# Design review: a minibinder against a DNA polymerase III delta domain protein

The binder covers a largely helical surface on a DNA polymerase III delta N-terminal domain-containing protein from the Patescibacteria group. A tryptophan and several leucines lie among arginines, lysines and glutamates, with strand and loop residues completing the site. The binder has 63 residues and three helices.

Target sequence: MYLFYGSDVERVREKAFEWIRAARKKQPEVAYVRLAKEDLTLAALEDAASAGGLFVKRLLVLLDDPFAKSEEESASSLEEHLDMLAKSDNAIVILAPKLAASRAKKIAAKAAKAYVFDAKEREKEKGFNVGLVNALASRNRERLWLEVVRALRAGDAPEMLHGLMHWKARNLMERGSPDARALSLELLELLNTSRHKGLNLALSLEKFALSL

Starting binder: NRMSFTAFLRLAAKQFLEENGRPSSDADVTRFIRRYKRGEASARMVADFLAHLRSLYYEMRGL

Co-folded model of the target and the binder:
């Protein structure tokens, strides 16, 4: 069992997937299974932990952010089954960005390895996201999406990101950029659509970036 | 740089459809992406697709 955690959400995720890619290259015969929070059931955990068949095939199992929305889910049930996961012959990888240190310590005590990546520079970047506004200004769909994802994982408020993007779109419009009016209008409508369609603002910003 | 972001989005959509037991031909992928862009997909489907997209992008960064 392996644990990846820390407050640097992007780096935690990046390092976990690097580890998984390296493991799959090393043992290409291993079946890879990713379980997101919506897929986490006791039955799924038991299946992931079980070694199969006469000729035992090993699984590489990623538990992707199983604690993310614990108020909706019974995330405490995962912690009740740590011994089962630790005793498994399968490679169990727990990816837990922003997991509280006290919970992480309990899981790490049963893990073969635990990797921590904490944010060190987030305080210096709170006031203005230069990368975000530059990506919008250049209409770079991929970069804008990455900057939105990065900022949200760093804990930036979606309302702040929306306000900054809308401010920049208006700035571009005032400078005479011909496409900026459409961007500004789309960002205005995004708040209304988010509320009406039940897609929260964070996900609405990601969708907007991808539609660029 | 061997895969455009458009090609990445189509790959992600194909995998998403396959993982959900849905048809995943090129026409099916195009139809899914169109529905997504037009706001015709449910909030849950959009959220699930975006989660898949984020995970796949990080999986591919080391390629």
């Amino acid at each position: 069992m392996y644990l990846f955690y820390g407050s640097d959400v992007e780096r935690v995720r990046e390092k976990a997937f690097e580890w998984i890619r390296a493991a799959r290259k090393k043992q290409p015969e291993v079946a890879y299974v990713r379980l997101a929070k919506e897929d986490l059931t006791l039955a799924a955990l038991e299946d992931a932990a079980s070694a199969g068949g006469l000729f035992v095939k090993r699984l590489l199992v990623l538990l992707d952010d199983p604690f993310a929305k614990s108020e909706e889910e019974s995330a405490s049930s995962l912690e009740e089954h740590l011994d089962m996961l630790a005793k498994s012959d399968n490679a169990i990888v727990i990816l837990a960005p922003k997991l509280a240190a006290s919970r992480a310590k309990k899981i790490a005590a049963k893990a073969a390895k635990a990797y921590v990546f904490d944010a060190k520079e987030r305080e210096k970047e709170k006031g203005f996201n230069v990368g975000l506004v530059n990506a919008l200004a250049s209409r770079n769909r991929e970069r804008l999406w990455l900057e939105v994802v990065r900022a949200l994982r760093a804990g930036d408020a979606p309302e702040m990101l929306h306000g900054l993007m809308h401010w920049k779109a208006r700035n571009l419009m005032e400078r005479g950029s011909p496409d900026a009016r459409a961007l500004s209008l789309e960002l205005l409508e995004l708040l209304n659509t988010s509320r009406h369609k039940g897609l929260n603002l964070a996900l609405s910003l990601e969708k907007f970036a991808l539609s660029l | 740089n061997r895969m455009s972001f458009t090609a990445f989005l189509r790959l992600a959509a194909k995998q998403f459809l396959e993982e959900n037991g849905r048809p995943s031909s090129d026409a099916d992928v195009t139809r899914f992406i169109r529905r997504y862009k037009r706001g015709e997909a449910s909030a849950r489907m959009v959220a699930d697709f975006l989660a898949h997209l984020r995970s796949l992008y990080y999986e591919m960064r080391g390629l």

Every structure and binding effect here is computed by a predictive model, and none is measured. Each round tests one swap against the baseline, the best design up to that point.

## Helix 3 and the aromatic contact on helix 1

Round 1 makes S55A in helix 3, and predicted binding is unchanged. The binder's Ser55 hydrogen-bonds to target Arg13, Arg34 and Asp64, whereas alanine only grazes target Phe17 and Arg34. The hydroxyl looks well connected but appears dispensable. The starting design remains the baseline.

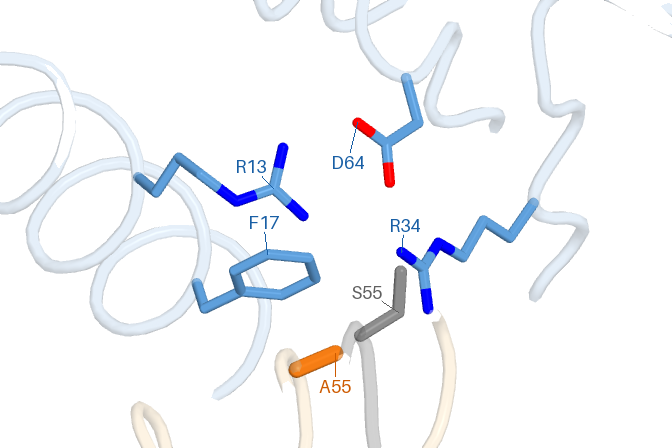
S55A, with the old side chain gray, the new one orange, and target Arg13, Phe17, Arg34 and Asp64 blue. Throughout, dashed lines are the polar contacts of just the one model drawn; only those that persist from model to model count as bonds in the text.

In round 2, D48G ranks about the same and is set aside. Neither aspartate nor glycine makes steady contact with the target from this helix 3 position, so there is little at the interface to lose.

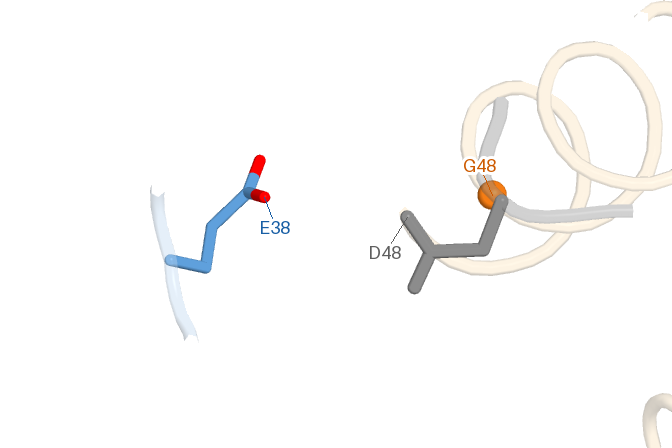
D48G, shown with target Glu38.

Round 3 tries F5E in helix 1, which the calculation strongly disfavors. The binder's Phe5 rests against target Arg141, Glu142, Trp145 and Leu210. The glutamate variant cannot be placed reliably, so its contacts are unknown. A charge is probably a poor substitute for a ring beside tryptophan and leucine, and phenylalanine stays.

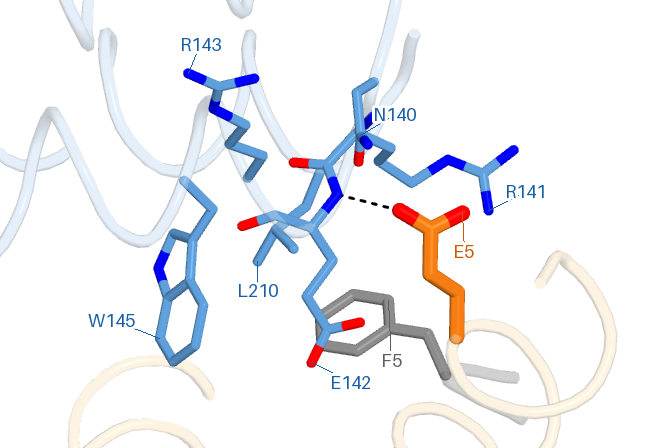
F5E among target residues including Arg141, Glu142, Trp145 and Leu210.

## Arginines toward the binder's C-terminus

R61E, in round 4, leaves predicted binding about where it was. The binder's Arg61, in the terminal loop, sits near the like charge of target Arg150, while glutamate just brushes target Arg21. Elsewhere, binder Arg2 gains a salt bridge to target Glu142, but binder Tyr58 and Glu59 lose contact with target Phe17. These changes may offset each other, and the swap is not kept.

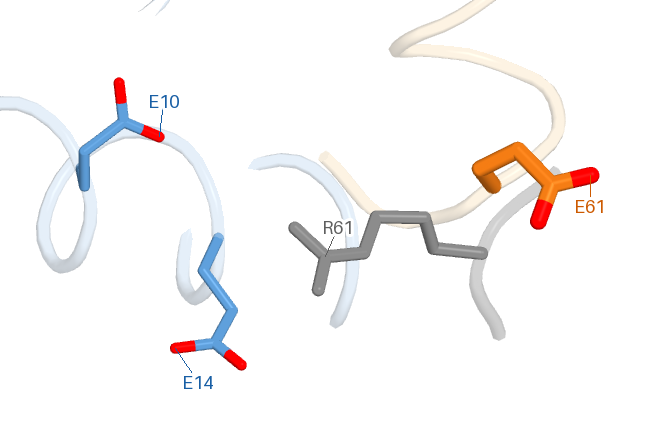
R61E, shown with target Glu10 and Glu14.

Round 5 tests R54K in helix 3, and the ranking hardly moves. Like arginine, lysine lies along target Trp145 and Val149 and forms a salt bridge with target Glu206. It also avoids the like charge of target Arg153, to no evident benefit. Either long, positive side chain seems to serve, and arginine remains.

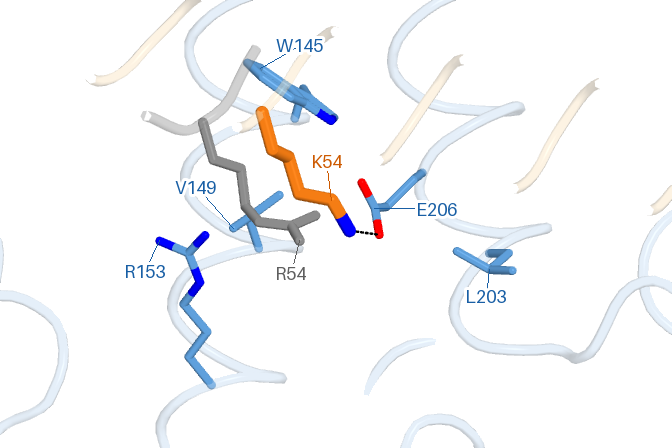
R54K with target Trp145, Val149, Arg153, Leu203 and Glu206.

## Around target Leu210 and Trp145

Round 6 makes Y36F in helix 2, and predicted binding is improved. Tyrosine contacts target Lys207, while phenylalanine reaches target Leu210 as well. Removing the hydroxyl plausibly lets the ring settle against nonpolar surface. Binder Lys37 also gains contact with target Ser211, although binder Tyr58 and Glu59 leave target Phe17. This variant becomes the baseline.

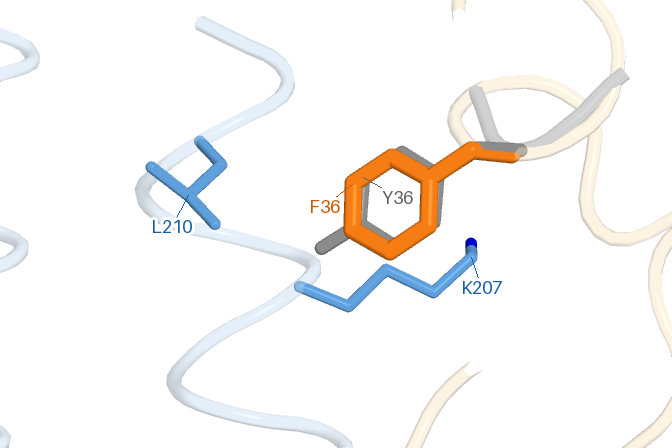
Y36F beside target Lys207 and Leu210, with the old binder superposed on the new pose.

F8W, the helix 1 swap of round 7, is neither favored nor disfavored. The binder's Phe8 only skims target Trp145, and the larger tryptophan sits more fully against it. The extra contact brings no predicted gain, so the baseline stands.

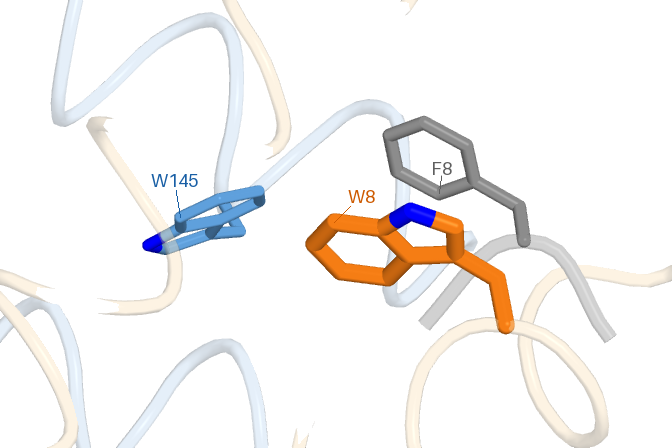
F8W beside target Trp145.

Round 8 introduces K37F in helix 2, and predicted binding is much weaker. The binder's Lys37 touches target Ser211 and lies near the positive charge of target Arg141. A neutral ring might seem to relieve that repulsion, but the variant yields no trustworthy bound arrangement. The contacts do not explain so large a loss. Lysine is retained.

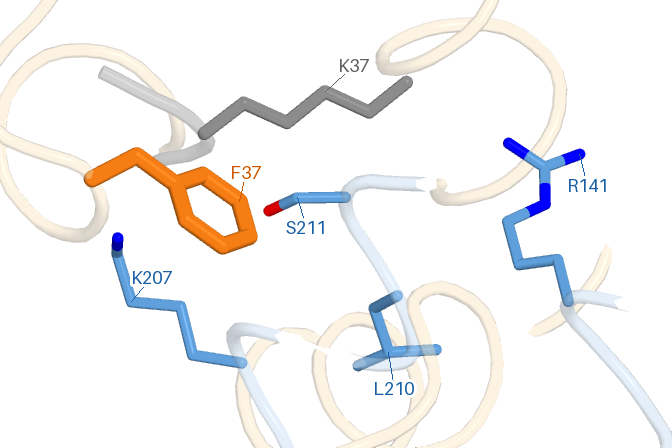
K37F overlaid on the earlier design's pose, with target Arg141, Lys207, Leu210 and Ser211.

## Along helix 3

In round 9, S55D ranks level with the baseline. In the design carrying Y36F, binder Ser55 hydrogen-bonds to different partners, target Glu18 and Arg21. Aspartate holds no steady contact, though binder Glu59 returns to target Phe17. Serine's bonds again look expendable, and the swap is dropped.

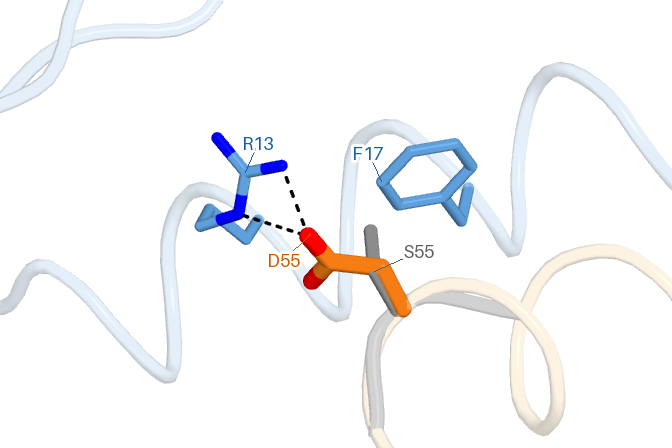
S55D with target Arg13 and Phe17, the old binder superposed on the new pose.

Round 10 reverses a charge with R44D, and predicted binding is essentially unchanged. The binder's Arg44 lies against target Arg13 despite their shared charge, while aspartate finds no lasting partner. Losing a contact and a repulsion together may cancel out. The baseline keeps arginine.

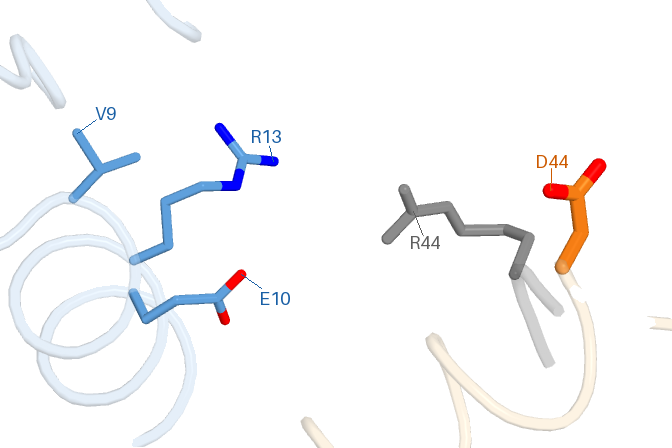
R44D with target Val9, Glu10 and Arg13.

A47M, in round 11, ranks about the same. Alanine scarcely reaches target Leu203, whereas methionine lies against it, and binder Tyr58 gains a hydrogen bond to target Arg153. As in round 7, a fuller nonpolar contact earns nothing, and it is not carried forward.

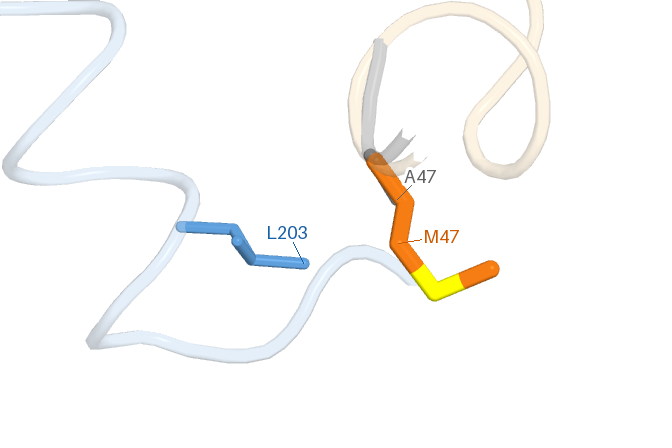
A47M beside target Leu203, with the old binder superposed on the new pose.

## The helix 1 side of the interface

Round 12 tests F5V, which is predicted to weaken binding greatly. Valine still touches target Arg141 and Glu142 but loses phenylalanine's contacts with target Trp145 and Leu210. The binder shifts, and its Tyr57 loses a hydrogen bond to target Glu142. Nonpolar character alone seems insufficient without the ring's reach, so the swap is discarded.

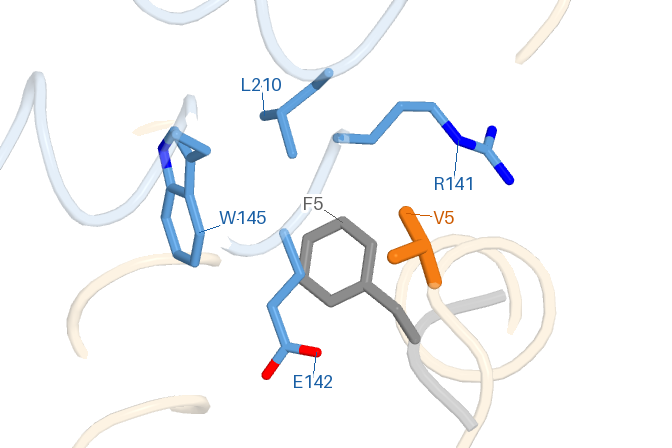
F5V with target Arg141, Glu142, Trp145 and Leu210.

With N20E in round 13, the calculation shows no clear preference. The binder's Asn20 hydrogen-bonds to target Arg34. Glutamate could in principle pair with that arginine but makes no steady contact. The original bond appears to matter little, and the baseline is unchanged.

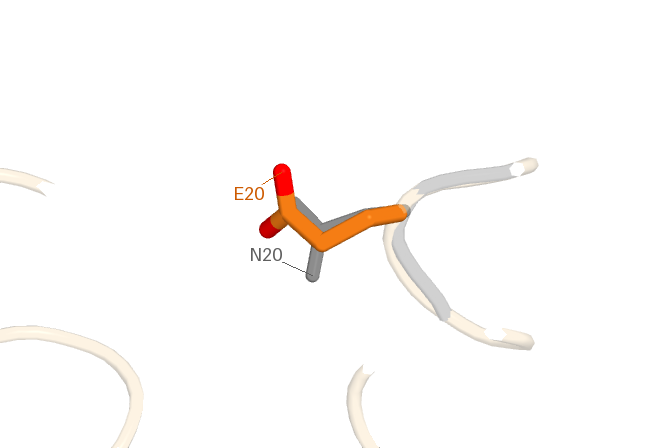
N20E, with the old binder superposed on the new pose and no target residue near enough to draw.

Round 14 makes L9D, and predicted binding is reduced. Leucine lightly touches target Arg141 and Leu210. Aspartate forms a salt bridge with that arginine, while binder Thr6 loses its hydrogen bond to it. The new pair may not repay the lost bond and the cost of placing a charge beside nonpolar surface. Leucine stays.

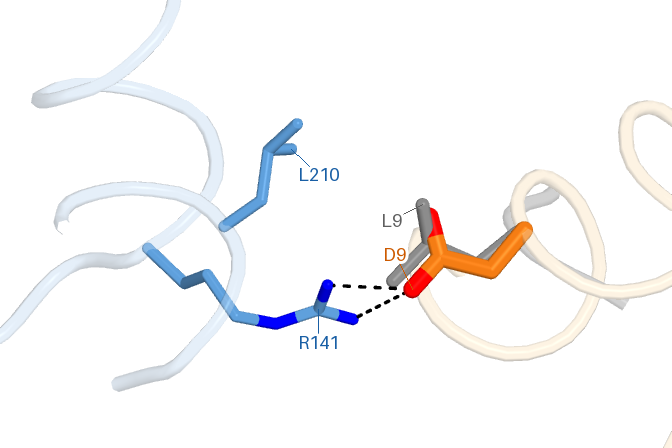
L9D with target Arg141 and Leu210.

F5R, in round 15, ranks far worse and is not kept. Arginine contacts target Glu142 and Leu210 and hydrogen-bonds to the latter's backbone, but gives up the ring's contacts with target Arg141 and Trp145. Binder Thr6 and Tyr57 lose their hydrogen bonds too. With acidic, small nonpolar and basic replacements all heavily disfavored, the likely requirement is a broad nonpolar side chain that reaches the target's tryptophan.

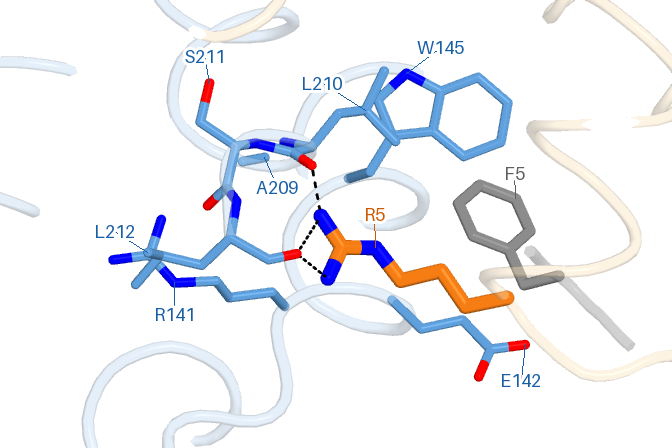
F5R among target residues including Arg141, Glu142, Trp145 and Leu210.

## Helix 2, helix 3 and the terminal loop

Round 16 tries F36K in helix 2, and predicted binding is weaker. Phenylalanine covers target Lys207 and Leu210, whereas lysine only grazes the former. The backbone hydrogen bond between binder Gly39 and target Lys197 also disappears. Lost nonpolar contact and neighboring positive charges are plausible causes, and the ring is retained.

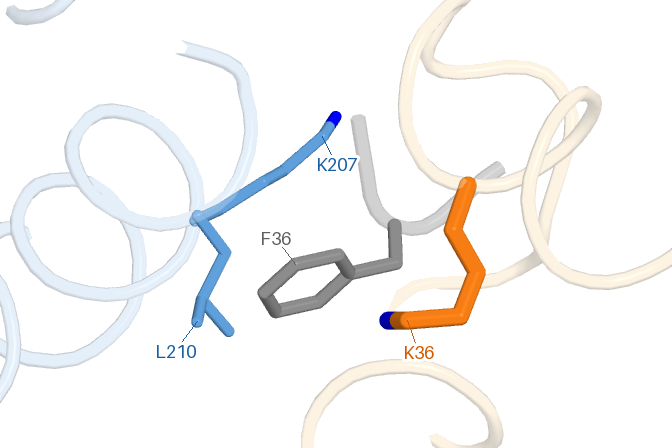
F36K with target Lys207 and Leu210.

Round 17 tries S55Q in helix 3, which is favored by the calculation. Serine's hydrogen bonds to target Glu18 and Arg21 give way to glutamine's with target Arg13 and Arg34, and the side chain lies along the latter. Binder Tyr58 and Glu59 regain target Phe17, and that tyrosine bonds to target Arg153. Serine reaches the same arginines in the starting design with no advantage over alanine, so the gain may reflect how the longer amide accommodates the neighboring contacts. S55Q joins Y36F in the baseline.

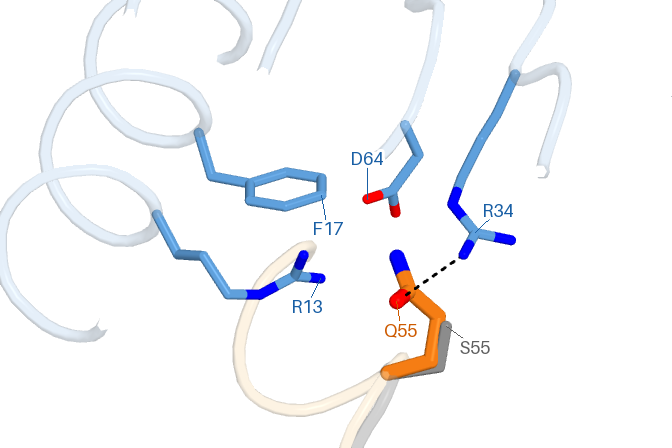
S55Q with target Arg13, Phe17, Arg34 and Asp64, the old binder superposed on the new pose.

In round 18, R61Y leaves predicted binding unchanged. The binder's Arg61 now has a backbone hydrogen bond with target Arg21, while tyrosine makes no steady contact. Binder Arg54 moves away from target Trp145 and Arg153, and binder Gln55 loses its bond to target Arg13, suggesting that this bond is not essential. The swap is not adopted.

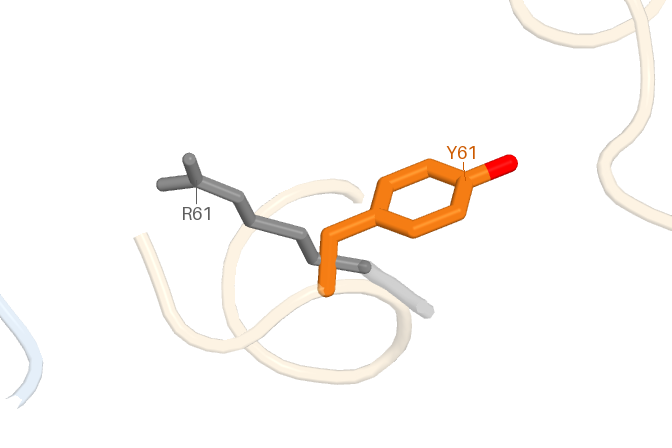
R61Y, with the old binder superposed on the new pose and no target residue near enough to draw.

## The whole interface

The best design carries Y36F and S55Q. It ranks far better than the start, and its interface is predicted with confidence.

Final binder: NRMSFTAFLRLAAKQFLEENGRPSSDADVTRFIRRFKRGEASARMVADFLAHLRQLYYEMRGL

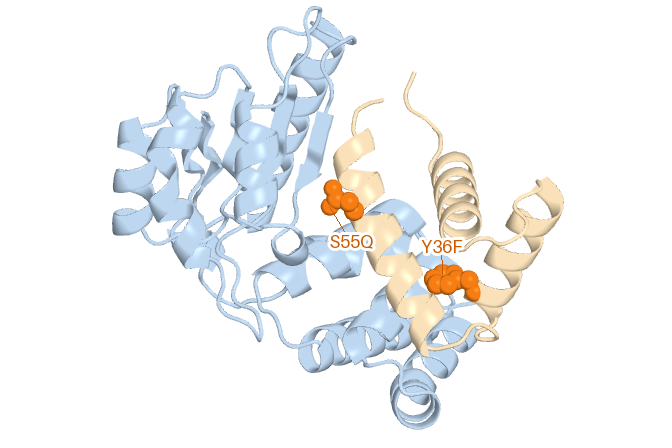
The final complex, with the target pale blue, the binder pale orange, and the Y36F and S55Q side chains as orange spheres.

The predictions favor phenylalanine at binder position 5, against target Trp145 and Leu210, and at position 36, against target Lys207 and Leu210. At position 55 they favor glutamine, facing target Arg13 and Arg34. Position 54 accepts arginine or lysine opposite target Glu206. Binder Ala43, Val46, Leu50 and Leu53 form a nonpolar strip over target Leu199, Leu203 and Leu210, and binder Tyr57 and Tyr58 add ring contacts and hydrogen bonds, though none of these positions is varied here.

The calculations argue against shrinking position 5 to valine, placing the tested charges at positions 5, 9 or 36, and replacing binder Lys37 with phenylalanine. Extra bulk at positions 8 and 47 and charge reversals at 44 and 61 bring no predicted benefit. Overall, they favor keeping charge off the binder's central nonpolar contacts and meeting the target's nearby arginines at position 55 with a long, neutral, polar side chain.